Reshaping a minibinder against a stress-response A/B barrel protein

A surface that mixes greasy side chains with charges of both signs poses a chemical problem: a binder must cover the nonpolar parts while finding partners for the polar groups it takes out of water. The target here, a stress-response A/B barrel domain-containing protein from the Terrabacteria group, offered such a site. All structures and binding effects below were predicted by computation, and none was measured.

Target sequence: MIHHVVSWTVREDLDRTATIEHVRELLTGLVGTIGSIRSLEVVDNVAYPGKNQDLAVVATFDDLAGLDEYQFHPDHQAAAAEIRELVTGRAAIDWES

Starting binder: SLYLKKLLKELEILIEEVLEEVKKYATEDEMRFFRNVLGNILQGAEVEGDEEETEEVIEILGEIYRNFIKTKDVEKLKEEVKRLYKEFFKF

A model of the two together, with the target as the first chain:
Amino acid sequence: MIHHVVSWTVREDLDRTATIEHVRELLTGLVGTIGSIRSLEVVDNVAYPGKNQDLAVVATFDDLAGLDEYQFHPDHQAAAAEIRELVTGRAAIDWES
Amino acid sequence: SLYLKKLLKELEILIEEVLEEVKKYATEDEMRFFRNVLGNILQGAEVEGDEEETEEVIEILGEIYRNFIKTKDVEKLKEEVKRLYKEFFKF
Repeated sequence: MIHHVVSWTVREDLDRTATIEHVRELLTGLVGTIGSIRSLEVVDNVAYPGKNQDLAVVATFDDLAGLDEYQFHPDHQAAAAEIRELVTGRAAIDWES
Repeated sequence: SLYLKKLLKELEILIEEVLEEVKKYATEDEMRFFRNVLGNILQGAEVEGDEEETEEVIEILGEIYRNFIKTKDVEKLKEEVKRLYKEFFKF
């Protein structure tokens, strides 16, 4: 099983709460469309504002091929283009269990 | 900066050249992949605004393109474009 975690900070000039909710809608909307997604949730930071990043996606896939399908799926590419305008400071980790 | 704008225009032109050439050999599904991923590479470079990274992307994509001209291997081109995206513009 592959675990995929990516975190970001909302751009300073945007409404943090509204932006996180928009990102959540974009990413959770992929679950019914992209068959390789085992699970996907978007979480928001609740501690140490200004030190921690603002949100993360936490997803799982069967294998690296499933992660690759997700990354390059047309719907994910469209969501990524929208989200890239909203966030900064991408950090990510992918691991196997 | 004026230099970054020149780099981004150069990248845009290079991507257009790649798309025009691959169109001769690719299926519609493959063309959709290239348009989406190369478009996001350009958008990612525009958003990041990093001159050094943009120079590296141009250099790597230029090499990928020259290799494609020789081989006409669409599947290999797809693999190389995926690697470029993952290295610089992972989401």

The helical binder met the target through its second helix, fourth helix and tail. It served as the initial running best, and each mutant was made from, and compared with, the running best at the time.

The first mutant carried E30Q, neutralizing a second-helix glutamate with no lasting target contact. In its presence, predicted binding appeared essentially unaffected. The glutamine found no partner either, which probably explained the indifference, and it was not kept.

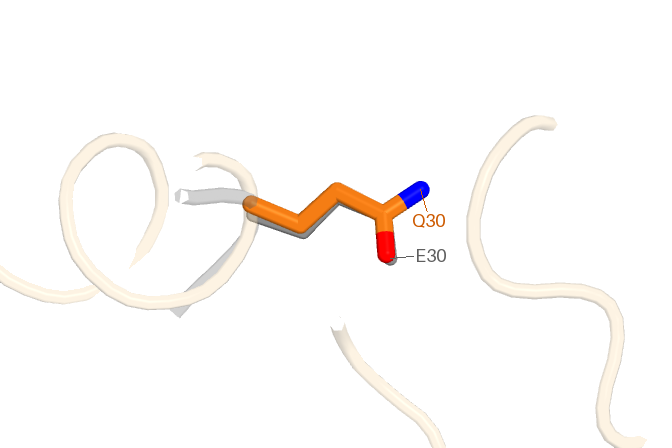
Binder replacement E30Q, with the old side chain gray and the new one orange; target residues, blue in close-ups, are too distant to appear here. Throughout, dashed lines are the polar contacts of just the one model drawn; some don't hold up in repeat predictions, and the text doesn't count them.

K82Y replaced a fourth-helix lysine that formed a salt bridge with target D68 and lay against target F72. Relative to the running best, it made the predicted interaction far weaker. No reliable bound arrangement emerged, but tyrosine's inability to supply the charge pair was a plausible cause. The lysine stayed.

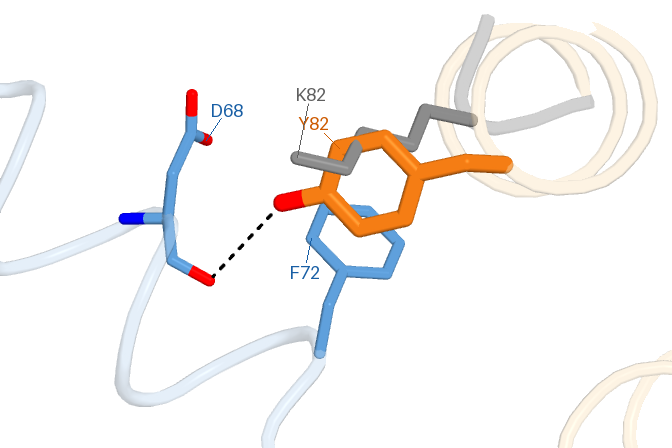
Binder replacement K82Y beside target D68 and F72.

F91I changed the binder's terminal phenylalanine, which touched target W8, H76, A80, I83 and R84 and hydrogen-bonded through its backbone to target Q71. The mutant was predicted to be affinity-enhancing and became the running best. Isoleucine retained the packing against target H76, A80, I83 and R84, although the other contacts disappeared, as did a backbone hydrogen bond from binder K90 to target R90. A compact aliphatic group may have fitted this nonpolar pocket more comfortably, but the contacts alone did not explain the gain.

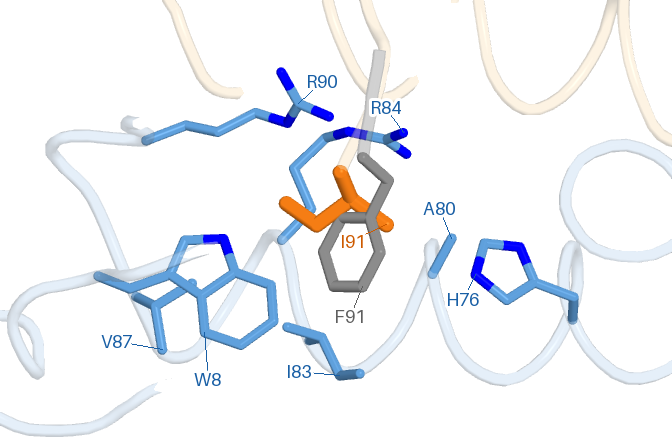
Binder replacement F91I among target W8, H76, A80, I83 and R84.

Q43Y altered a second-helix glutamine that rested against target A81 and R84 and hydrogen-bonded to target R84, E85 and the A81 backbone. It appeared highly detrimental to computed binding and was dropped. The mutant could not be placed with confidence. An amide both donates and accepts hydrogen bonds, and a rigid ring probably could not reach the same partners.

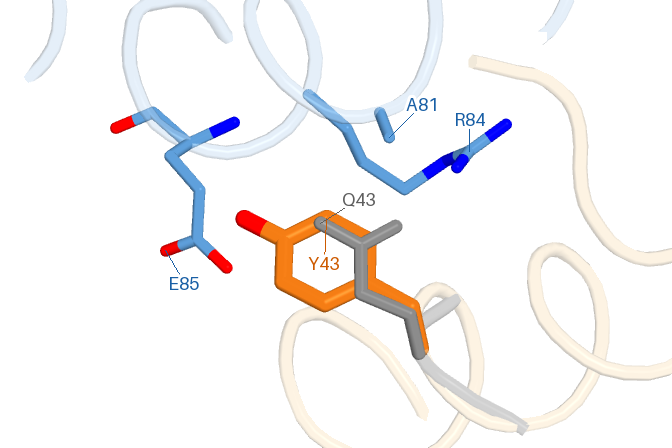
Binder replacement Q43Y, laid onto the earlier design's pose, with target A81, R84 and E85.

Q43W changed the same glutamine, together with Y85Q, at a fourth-helix tyrosine that touched target F72 and hydrogen-bonded to target Q77 and R84. When introduced into this binder, the pair severely impaired predicted binding and was set aside. No dependable complex was obtained. Either added bulk at binder position 43 or the missing ring at 85 could have been responsible.

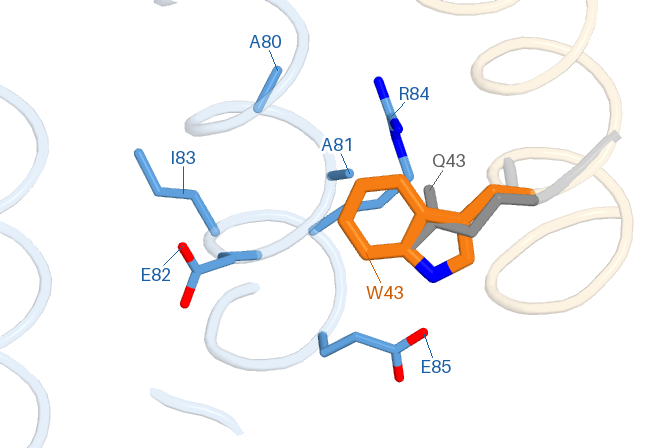
Binder replacement Q43W, laid onto the earlier design's pose, with target residues A80 through E85.

Y85S changed that tyrosine alone. In its presence, modelled binding appeared greatly diminished, so tyrosine remained. Serine still touched target F72 but made neither hydrogen bond. Elsewhere, binder K82 lost its salt bridge to target D68, while binder K90 traded contact with target Q71 for a backbone bond to target R90. Serine was probably too short to span the aromatic and polar partners.

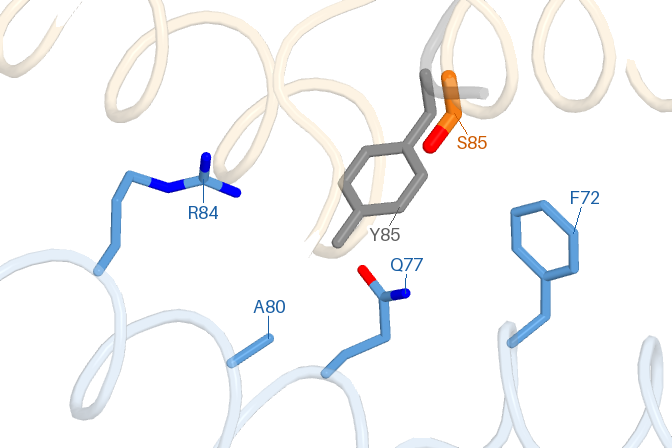
Binder replacement Y85S with target F72, Q77, A80 and R84.

E59R and K90D came together. Binder E59, in the third helix, had no persistent target contact, while the tail's K90 touched target Q71 and R90, bringing two positive charges close. Relative to the running best, the pair made the predicted interaction stronger, and both were carried forward with F91I. Binder D90 lay against target R90, forming a salt bridge and a backbone hydrogen bond, while binder R59 remained unengaged. Turning repulsion into attraction was the likely reason, although neither replacement was tested alone.

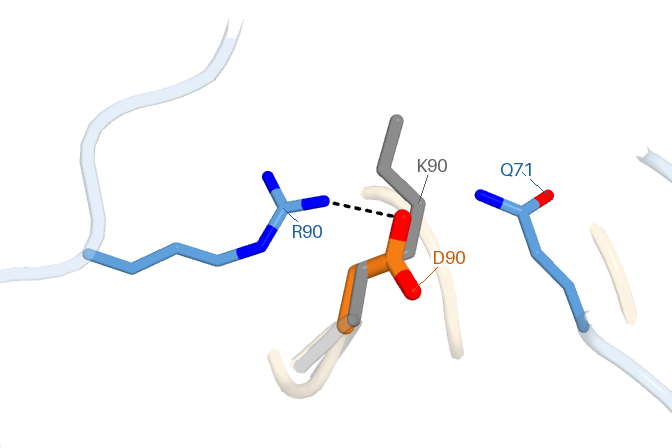
Binder replacement K90D beside target Q71 and R90.

V22A shortened a first-helix valine that did not consistently touch the target. The mutant was computed to be roughly affinity-preserving and was not adopted. Alanine made no steady contact either. Binder R32 lost its contact with target P74, suggesting that this contact mattered little.

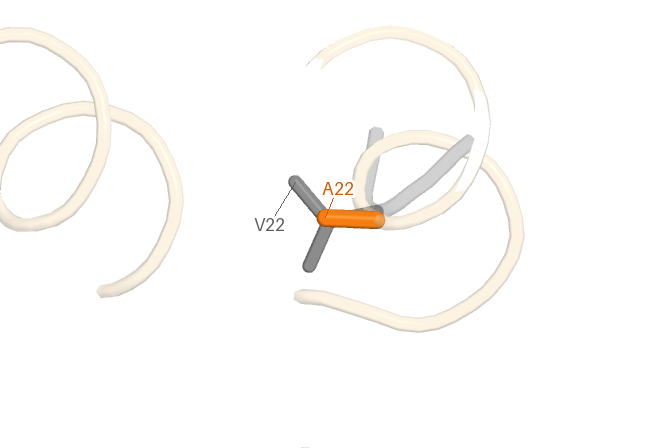
Binder replacement V22A, with no target residue near enough to draw.

D90Y and I91M altered the tail, where the aspartate paired with target R90 and the isoleucine now nestled against target W8, A80, I83 and R84. Together they appeared detrimental to predicted binding and were discarded. Tyrosine reached target H4, Q71 and A92 and hydrogen-bonded to target D94. Methionine kept the pocket contacts and added backbone bonds to target H4, Q71 and H76. The salt bridge was gone, however, and its loss may have outweighed these additions: a busier interface need not be a better one.

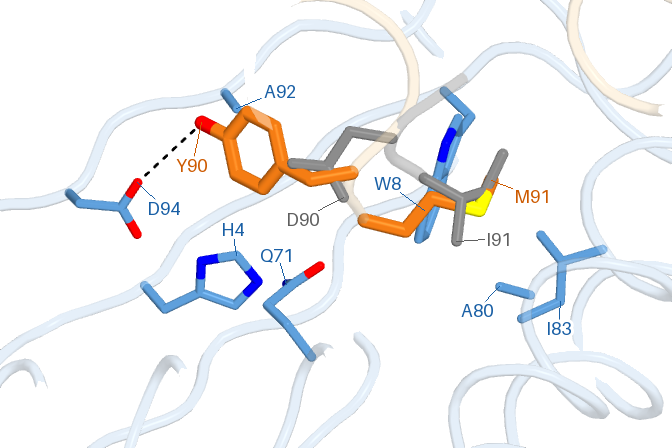
Binder replacements I91M and D90Y with target H4, W8, Q71, A80, I83, A92 and D94.

K82D reversed the charge of the lysine beside target D68 and F72. When introduced, it sharply impaired modelled binding and was rejected. The binder's placement became uncertain, plausibly because two carboxylates would have faced each other where a salt bridge had been.

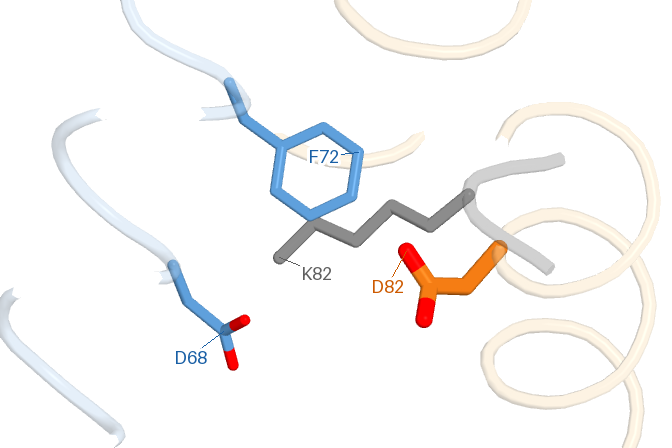
Binder replacement K82D beside target D68 and F72.

V37S and K86R changed a second-helix valine touching target F72 and Q77, and a fourth-helix lysine that paired with target D68 and touched F72. In their presence, predicted binding appeared diminished, and neither was kept. Serine hydrogen-bonded to target Q77 but left F72, while arginine kept F72 without the salt bridge. Binder E48 gained a salt bridge to target R84, but binder N40 and Q43 lost hydrogen bonds. Reduced nonpolar cover and altered charge geometry could both have contributed.

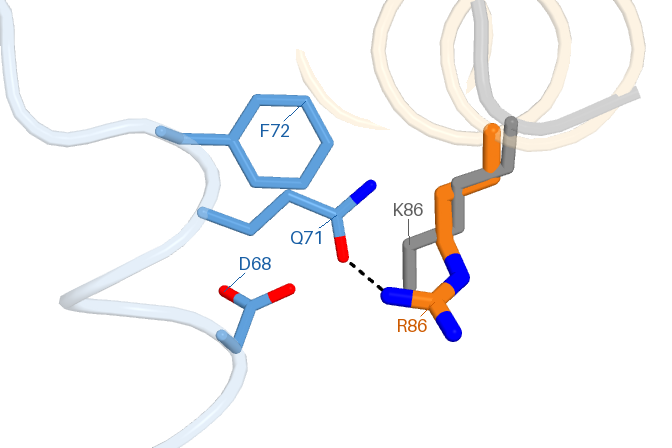
Binder replacement K86R with target D68, Q71 and F72.

K82R revisited the lysine at target D68 and F72, alongside F89D, at a fourth-helix phenylalanine whose backbone hydrogen-bonded to target R84. Relative to the running best, they made the computed interaction far weaker and were dropped. All those contacts survived, leaving the result unexplained. The phenylalanine might have supported the binder's own fold, but its role was not isolated.

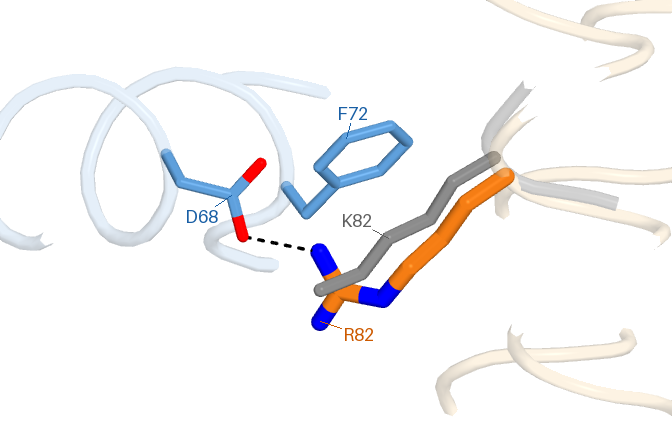
Binder replacement K82R beside target D68 and F72.

N36S changed a second-helix asparagine that only grazed target P74 and Q77, while Y85F removed the hydroxyl from the tyrosine touching target F72 and bonded to target R84. The mutant was predicted to be affinity-lowering and was not retained. Serine touched target Q77, and phenylalanine kept target F72 but lost the hydrogen bond. Binder contacts with target P74 and I83 also lapsed. The hydroxyl probably mattered, though N36S may have shared the blame.

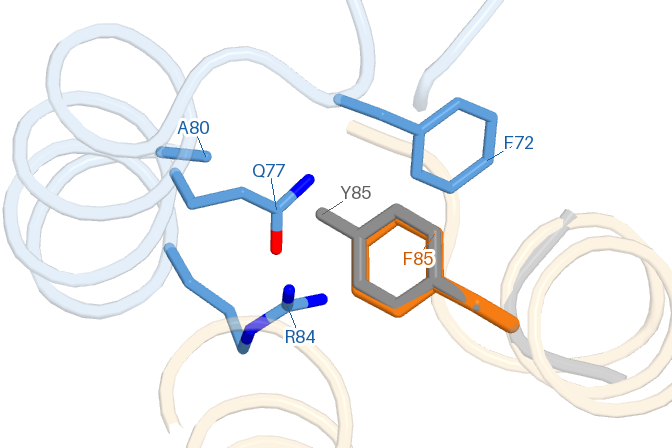
Binder replacement Y85F with target F72, Q77, A80 and R84.

N40V replaced a second-helix asparagine hydrogen-bonded to the side chain and backbone of target Q77, while D90Y again replaced the partner of target R90. The combination appeared strongly detrimental to modelled binding and was abandoned. Valine merely brushed target Q77, A81 and R84, and binder Y85 lost its bond to target R84. The new tyrosine bonded to target D94 but offered no salt bridge. Removing polar links in separate regions probably compounded the cost.

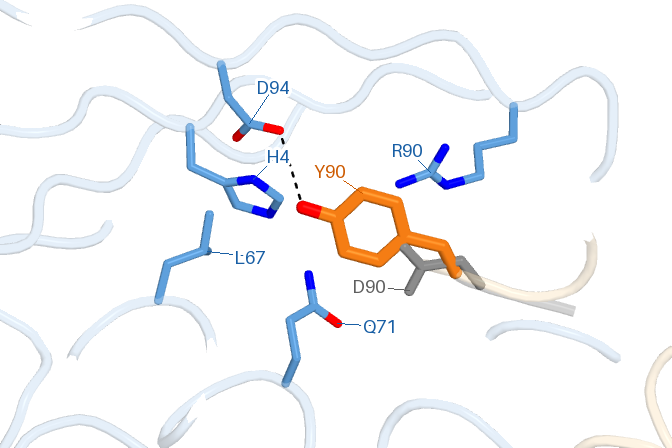
Binder replacement D90Y with target H4, L67, Q71, R90 and D94.

K82R was next combined with I91W, changing both the lysine paired with target D68 and the isoleucine in the nonpolar pocket. When introduced together, they greatly impaired predicted binding, leaving the running best unchanged. Arginine touched target F72 without a salt bridge, while tryptophan kept the pocket contacts and extended to target V87 and R90. Crowding, the missing charge pair, or both could have been the cause.

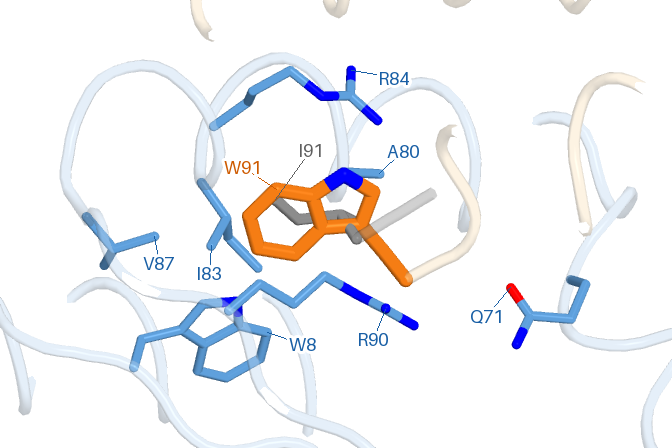
Binder replacement I91W among target W8, Q71, A80, I83, R84, V87 and R90.

N40I and F89I replaced the asparagine bonded to target Q77 and the phenylalanine whose backbone bonded to target R84. The mutant was computed to be strongly affinity-lowering and was not kept. No trustworthy binding geometry was found. Isoleucine lacks the amide's bonding groups, which offered one explanation, although F89I could also have disturbed packing.

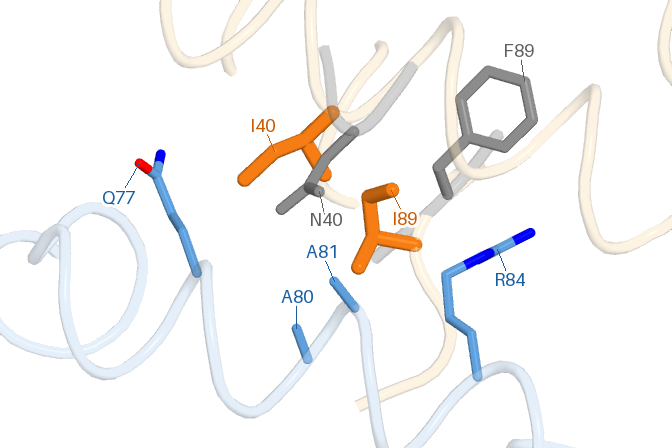
Binder replacements N40I and F89I, laid onto the earlier design's pose, with target Q77, A80, A81 and R84.

The best design overall carried E59R, K90D and F91I. It was predicted to bind far better than the starting binder, with a confidently modelled interface.

Final binder: SLYLKKLLKELEILIEEVLEEVKKYATEDEMRFFRNVLGNILQGAEVEGDEEETEEVIRILGEIYRNFIKTKDVEKLKEEVKRLYKEFFDI

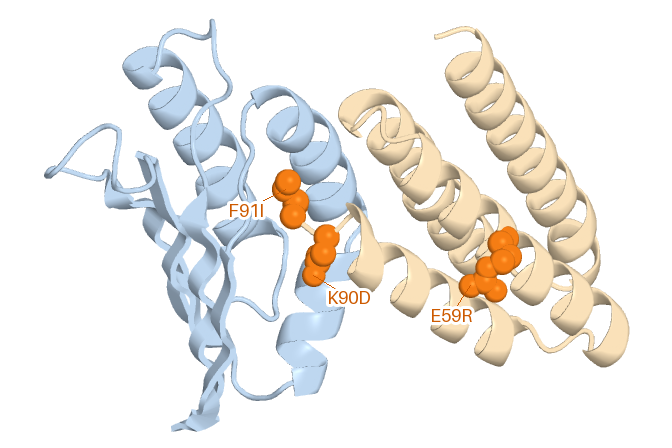
The whole final complex, with the target pale blue, the binder pale orange and side chains that differ from the start as orange spheres.

The predictions favored a tail with compact, hydrophobic isoleucine at binder position 91, against target W8, A80, I83 and R84, and probably an acid at position 90, opposite target R90. Along the fourth helix, they favored binder K82 and K86 facing target D68, binder Y85 spanning target F72 and R84, and retention of binder F89. Along the second, they favored nonpolar binder V37 beside the untested F33 on target F72, with amides at binder N40, for target Q77, and binder Q43, for target A81, R84 and E85.

The evidence was clearest at binder positions 43, 82, 85 and 91, where replacements were made singly. The predictions argued against large rings at binder positions 43 and 91, a short side chain at 85, like charges facing each other, and trading polar partners for extra bulk. They also gave no support for treating arginine as interchangeable with the lysines at target D68.